# Antibody Fv variants against a chemoreceptor zinc-binding domain

The target is a chemoreceptor zinc-binding domain-containing protein from Candidatus Competibacteraceae.

Target sequence: MPQLINQFINAHLQWISKLTASIYGGQIPDRDTASVDNVCALGKWIHGEGNQLHGNVKGFAELREKHRQFHLAVGQVIDLVNANKVDEAKVEMASGKFRQISGEVVNLLSRLRNSIKGVDMAQ

Starting Fv, with heavy chain (HC) and light chain (LC) each numbered sequentially: VH: EVKLVESGGGLVKPGGSLKLSCAASGFTISNYWMSWVRQTPEKRLEWVATILRNGGNTYSLDSVKGRFTFFRDNARNTLYLQMSSLRSEDTAMYFCSRLLEFGGSDYWGQGTLVTVSS VL: DVLMTQTPLSLPVGLGDQASISCRSSQSLLFVGIYNILEWYLQKPGQSPKLLIYKASSRDSGVPDRFSGSGSGTDFTLKISRVEAEDLGVYYCFQSEFTPYTFGGGTKLEIK

Co-folded model of the target and the binder:
Amino acid sequence: MPQLINQFINAHLQWISKLTASIYGGQIPDRDTASVDNVCALGKWIHGEGNQLHGNVKGFAELREKHRQFHLAVGQVIDLVNANKVDEAKVEMASGKFRQISGEVVNLLSRLRNSIKGVDMAQ
Amino acid sequence: EVKLVESGGGLVKPGGSLKLSCAASGFTISNYWMSWVRQTPEKRLEWVATILRNGGNTYSLDSVKGRFTFFRDNARNTLYLQMSSLRSEDTAMYFCSRLLEFGGSDYWGQGTLVTVSS
Amino acid sequence: DVLMTQTPLSLPVGLGDQASISCRSSQSLLFVGIYNILEWYLQKPGQSPKLLIYKASSRDSGVPDRFSGSGSGTDFTLKISRVEAEDLGVYYCFQSEFTPYTFGGGTKLEIK
């Protein structure tokens, strides 16, 4: 389980890498696939086995919602890049809602990893 | 297998015009950002322009705005640079390049020489 | 405009020596705290430039591992651990974070 959460964190960070690459001239991810929260490995787990086993665990519903918001923000960045508005895409990545949502997803995944190890991160 | 070939350079008087071509093979230019970079007789490299996908925005030096026009012909897989009101400081070897992710230019043509002289 | 300052201008070396080339930018090239938008190119005599390093430290495909890039923000270094004859030429750093995008003045690597 903690190894699986680490894989989800790594996949999330790869999205930041993919979007940044596209802002600087690289391949643009597919908008329809990237903007939905049920295609990536974490999304499949959240809507499947993760929900069945851990749906009532503290923070799971919040993770699900923030992950959905993250993929909507990914879609918005892709829309800007496809419209050749790369300077606006840079702002979204650096200081916009994308940056905030990305940080919250990583935080929630880290808390879930610690809770599964029997370590509960007190407030 | 990726190849870029520039052409259209030559000797021209100040105030004159030239049209440079960058013919691409081994990839589809509409999928990539493309750049023009020039090298002066003093061997300084100077970025001239980056042309975004599919006739989108073009970033260029302020000194060439209004004088240089950048455009693509996707059907011919060719990038063009129309130069007008040429000045002696435009004398350079002109390269086109394909941009890789994160801004790197992974393939360059051999260049075409533009000489602006009386 | 971002000024890119390379040192030294000329670097004479013996074959097999280590070489180190510095590039300093007048503004930070670090995007989102992670990615330095800086490249290194080699131009051999009579040839067009060739990409060696992008993102300050990532080697392009086919570039030997004796080339390494390091640094962040405003200070960057290209190292060649064992110089070979095919490494001779002019090295340029380049930033594409701020328009106009700018090259360093070049460092000529040559046999002493």

All structures and binding outcomes here are computed predictions, and none has been measured.

## HC E101->D

HC E101, in CDR-H3, packs against A21 on a target helix. Per the model, shortening it to aspartate probably boosts affinity, and the variant becomes the running best.

HC D101 keeps both the negative charge and the contact with target A21. A shorter side chain may fit more easily here, but the contacts do not explain the gain.

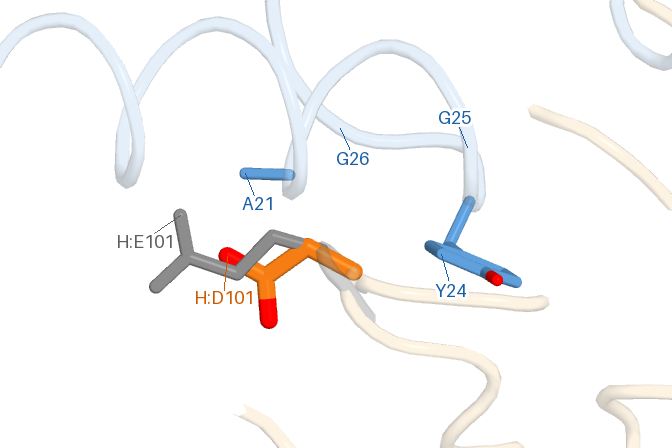
HC E101->D near target A21, Y24, G25 and G26, with the old side chain in gray, the new one in orange and target residues in blue. In every panel, a dashed line is a polar contact in that particular model; the text goes by what most predictions agree on, which may be fewer bonds.

## HC R53->S

HC R53, in CDR-H2, hydrogen-bonds to the backbone of target loop residues G25 and G26 and lies against target I28. The prediction places the serine variant far below the running best, and arginine stays.

HC S53 only grazes target N84. Arginine can reach across to backbone carbonyls and donate several hydrogen bonds, whereas serine is probably too short to hold this loop.

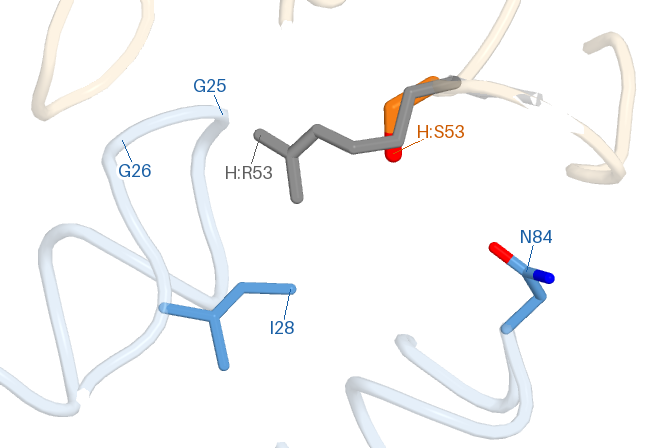
HC R53->S with target G25, G26, I28 and N84.

## HC G56->R + LC Y35->A

HC G56, in CDR-H2, brushes target N84. LC Y35, in CDR-L1, packs on target S17 and T20 and hydrogen-bonds to the S17 backbone. Modelled in complex with the target, the double variant is seemingly a weaker binder, and neither replacement is kept.

HC R56 finds no steady partner, and LC A35 retains only a faint contact with target T20. LC I34 gains packing on target I16 and S17, while HC N57 loses a hydrogen bond to the target N84 backbone and HC Y59 loses its packing on target V86. Removing the ring from the helix face is a plausible cost, although either replacement could be responsible.

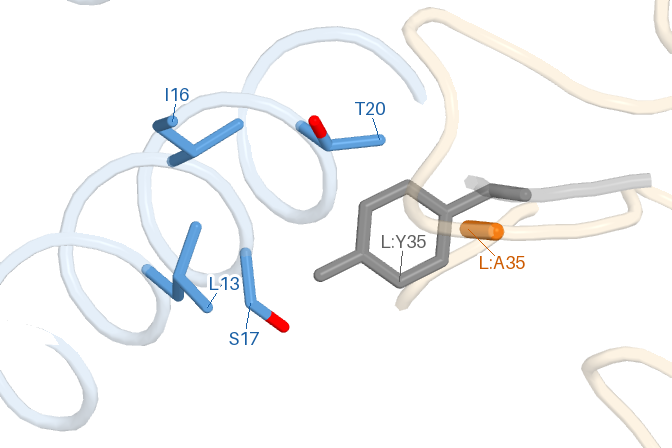
LC Y35->A with target L13, I16, S17 and T20.

## LC Y35->R

Here LC Y35, with its ring on target S17 and T20 and its bond to the S17 backbone, is replaced alone. Following the change to arginine, the complex is predicted to be much less stable, so tyrosine remains.

The variant cannot be placed on the target with confidence, leaving no new contacts to interpret. A flexible, charged side chain is probably a poor substitute for an aromatic ring against this helix.

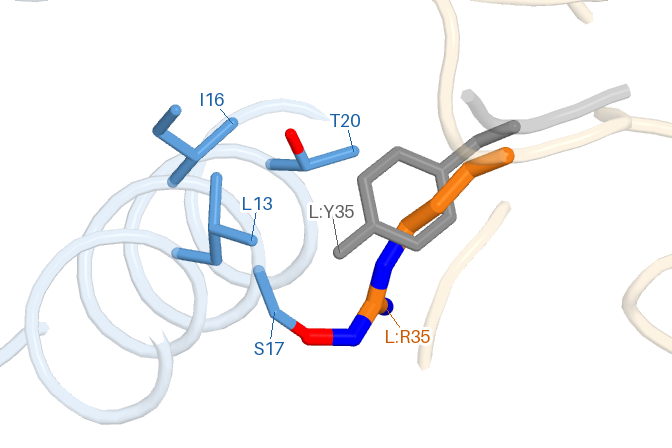
LC Y35->R with target L13, I16, S17 and T20.

## HC L99->I + HC L100->S

Both leucines lie in CDR-H3. HC L99 has no steady target contact, and HC L100 skims target G25 and G26. Together the replacements tend to improve predicted binding, and both enter the running best.

HC I99 lightly touches target Y24 and G25, HC S100 lightly touches these and G26, and HC Y59 loses its packing on target V86. Such marginal contacts do not account for the gain. A branched residue followed by a small one may let CDR-H3 settle against the end of the target helix, but their contributions are not separable.

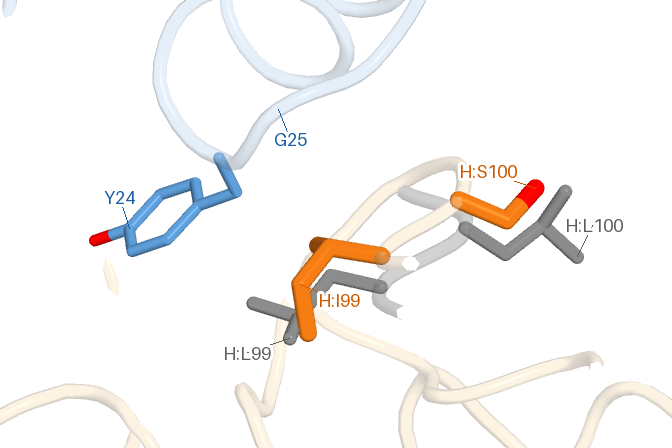
HC L99->I + HC L100->S with target Y24 and G25.

## HC D101->G + LC V32->I + LC Y35->F

HC D101 rests on target A21. In CDR-L1, LC V32 packs on target M93 and A94, and LC Y35 packs on target S17 and T20 while bonding to the S17 backbone. According to the model, the combination probably raises affinity, and all three replacements are carried forward.

HC G101 sits in light contact with target A21, Y24, G25 and G26. Nearby, HC I99 now packs on target G25 and HC F102 gains a backbone-to-backbone hydrogen bond with target Y24, although HC R53 loses its bond to target G25. LC I32 keeps the valine's contacts and adds a hydrogen bond from its backbone to target R99. LC F35 gives up the tyrosine's hydrogen bond but extends its packing to target I16.

Glycine may allow CDR-H3 a closer approach, and the more hydrophobic CDR-L1 residues may suit target I16 and M93. No one replacement can be given the credit.

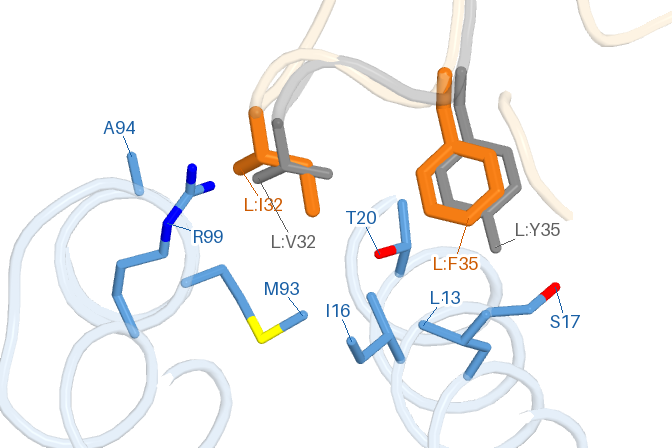
LC V32->I + LC Y35->F with target L13, I16, S17, T20, M93, A94 and R99.

## HC Y59->S

HC Y59, in CDR-H2, now makes only glancing contact with target V86. The computed ranking puts the serine variant about level with the running best, and it is not adopted.

HC S59 has no steady target contact, and the bond from HC R53 to the target G25 backbone returns. The ring appears to contribute little at this edge of the interface.

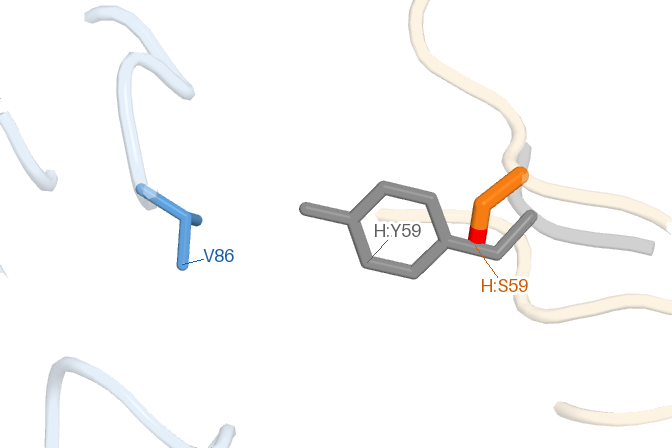
HC Y59->S with target V86.

## LC S96->V

LC S96, in CDR-L3, lies just within reach of target Y24. In the modelled complex, the valine variant seems no different as a binder, so serine is retained.

LC V96 is equally peripheral. HC R53 regains its bond to target G25, while HC I99 loses its packing on that residue, HC F102 its backbone bond to target Y24, and LC E97 its packing on Y24. These shifts have little net effect on the prediction.

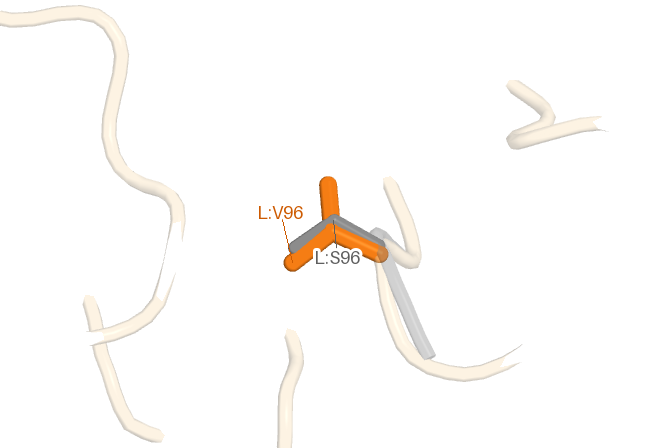
LC S96->V, with no target residue close enough to be drawn.

## HC G101->H + LC E97->W

HC G101 lightly contacts target A21 and Y24 through G26. LC E97, in CDR-L3, packs on and hydrogen-bonds to target Y24 and forms a salt bridge with target K90. After both replacements, the complex is expected to be far less stable, and the running best is unchanged.

No reliable binding pose emerges. Histidine may crowd the space that glycine leaves, and tryptophan adds bulk while removing the charge that pairs with target K90. Either or both could disrupt the interface.

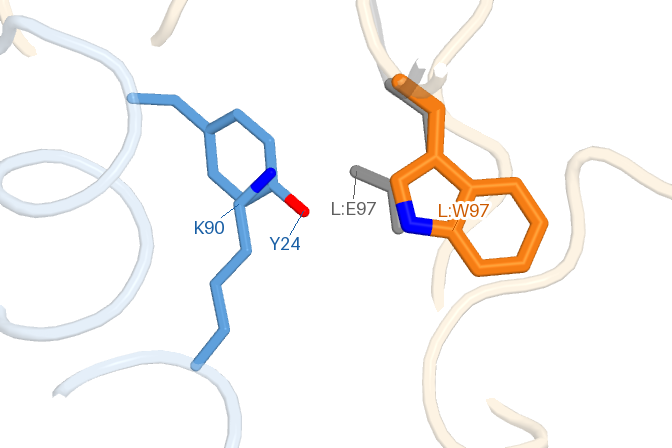
LC E97->W near target Y24 and K90, with the variant laid onto the earlier design's pose.

## HC Y32->D + LC I34->P

HC Y32, in CDR-H1, has no steady target contact, and LC I34, in CDR-L1, grazes target I16. This pair tends to worsen predicted binding and is dropped.

Neither new residue holds a contact with the target. HC L52 and HC Y59 gain packing on target V86, while LC E97 loses its packing on target Y24. The contacts offer no clear explanation. Proline may distort CDR-L1, or aspartate may unsettle CDR-H1.

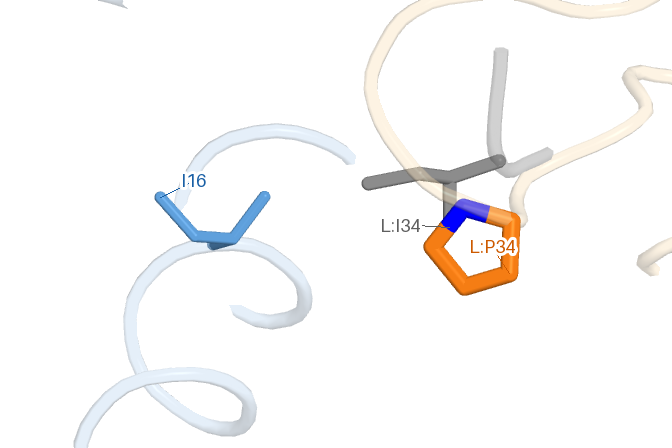
LC I34->P with target I16.

## HC Y59->I

HC Y59, at the fringe of target V86, is changed to a branched hydrophobic residue. Per the model, this probably leaves affinity about the same, and tyrosine stays.

HC I59 makes no steady target contact. Aromatic, small polar and aliphatic residues all fare similarly here, suggesting that the position carries little of the interface.

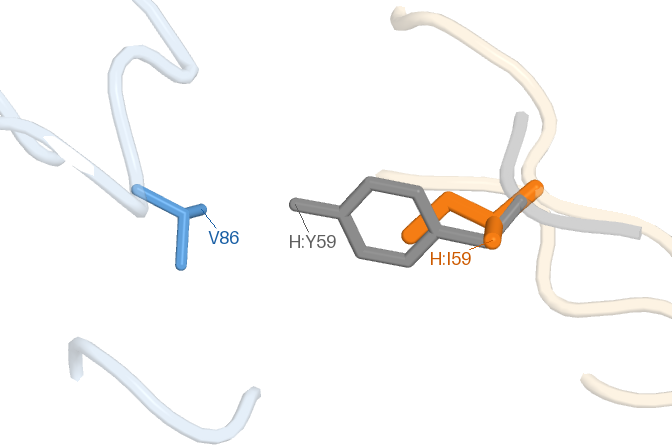
HC Y59->I with target V86.

## HC Y32->T + HC G103->Y + LC F35->H

HC Y32 lacks a steady target partner, HC G103 in CDR-H3 forms a backbone-to-backbone hydrogen bond with target Y24, and LC F35 packs on target I16, S17 and T20. The prediction places this variant far below the running best, and none of the replacements is kept.

HC T32 and HC Y103 have no steady target contacts, and the backbone bonds to target Y24 from both HC 102 and HC 103 disappear. LC H35 still packs on target S17 and T20 but no longer on I16. HC R53 regains its bond to target G25, and HC Y59 packs on target V86. A bulky residue at HC 103 plausibly breaks the close backbone fit, though the more polar histidine and the CDR-H1 change may share the cost.

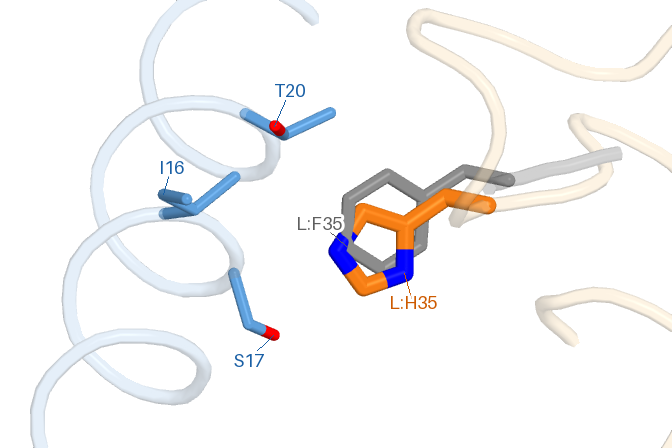
LC F35->H with target I16, S17 and T20.

## LC E97->L

LC E97, which packs and hydrogen-bonds with target Y24 and pairs with target K90, is here replaced alone. Modelled with the target, the leucine variant is seemingly a weaker binder, so glutamate remains.

LC L97 still packs on target Y24 but forms neither the hydrogen bond nor the salt bridge. HC R53 again recovers its bond to target G25. Because the packing survives, the loss most likely reflects the missing carboxylate, which tryptophan also lacks.

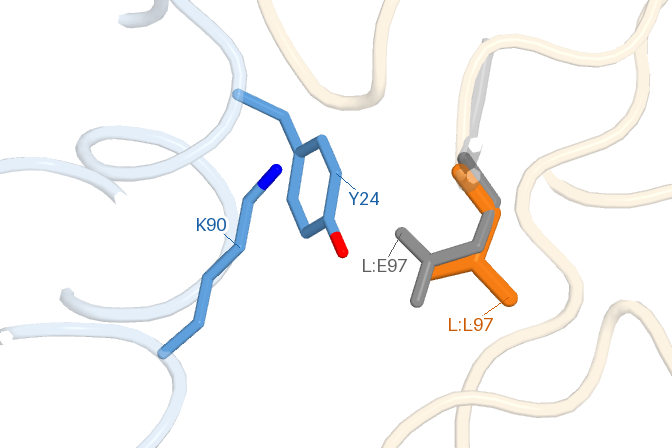
LC E97->L with target Y24 and K90.

## HC N57->T + LC S58->D

HC N57, in CDR-H2, packs against and hydrogen-bonds to target loop residue N84. LC S58, in CDR-L2, has no steady target contact. Following both replacements, the complex is predicted to be about equally stable, and the running best stands.

HC T57 only brushes target N84, LC D58 finds no partner, and the bond from HC R53 to target G25 reappears. The asparagine's hydrogen bond seems dispensable, unless the other changes offset its loss.

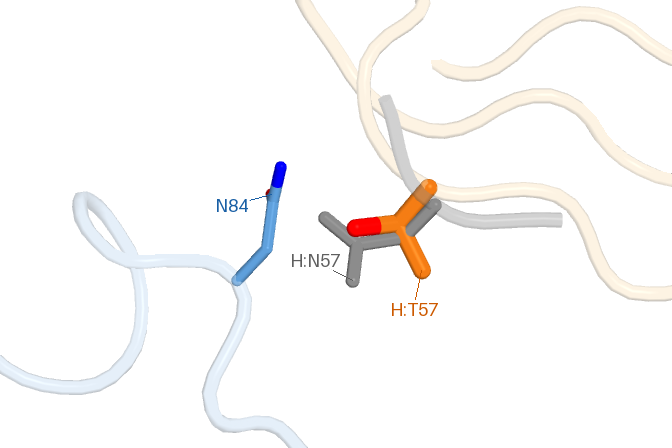
HC N57->T with target N84.

## The overall best design

The best design carries HC L99->I + HC L100->S + HC E101->G + LC V32->I + LC Y35->F, with the glycine reached by way of aspartate. Its predicted binding is far better than that of the start, and its interface is modelled with confidence.

Final sequence: VH: EVKLVESGGGLVKPGGSLKLSCAASGFTISNYWMSWVRQTPEKRLEWVATILRNGGNTYSLDSVKGRFTFFRDNARNTLYLQMSSLRSEDTAMYFCSRISGFGGSDYWGQGTLVTVSS VL: DVLMTQTPLSLPVGLGDQASISCRSSQSLLFIGIFNILEWYLQKPGQSPKLLIYKASSRDSGVPDRFSGSGSGTDFTLKISRVEAEDLGVYYCFQSEFTPYTFGGGTKLEIK

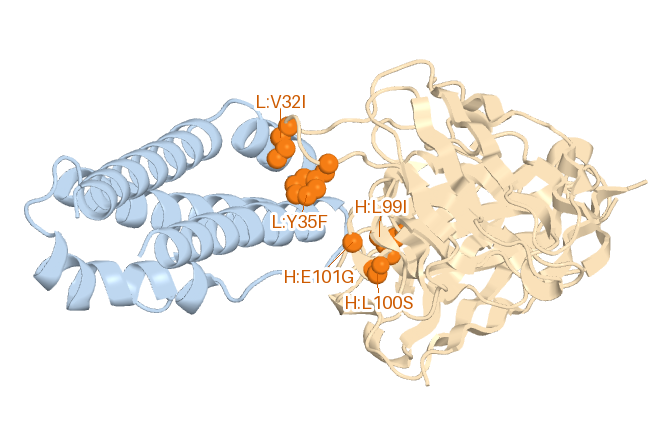
The whole final complex, with the target in pale blue, the binder in pale orange and side chains that differ from the start as orange spheres.

## What the target wants from a binder

The predictions favor a binder that surrounds target Y24 and holds the loop after it. Single replacements support arginine at HC 53, which bonds to the backbone of target S22 and G26 in the final model, and glutamate at LC 97, which engages target Y24 and K90. HC W33, LC F31 and LC I37 also pack on target Y24, but remain untested.

In CDR-H3, the favored arrangement is isoleucine at HC 99, small residues at HC 100 and 101, and glycine at HC 103. This accompanies backbone bonds from HC F102 and G103 to target Y24. In CDR-L1, the predictions favor a largely nonpolar aromatic ring at LC 35 against target I16, S17 and T20, with isoleucine at LC 32 against target M93 and A94. These preferences rest mostly on combined replacements.

The predictions argue against serine at HC 53, arginine at LC 35 and loss of the carboxylate at LC 97. With less certainty, they also disfavor bulk at HC 101 or 103, alanine or histidine at LC 35, proline at LC 34 and replacement of HC Y32. HC 57, HC 59, LC 58 and LC 96 tolerate the replacements tried, with no predicted gain.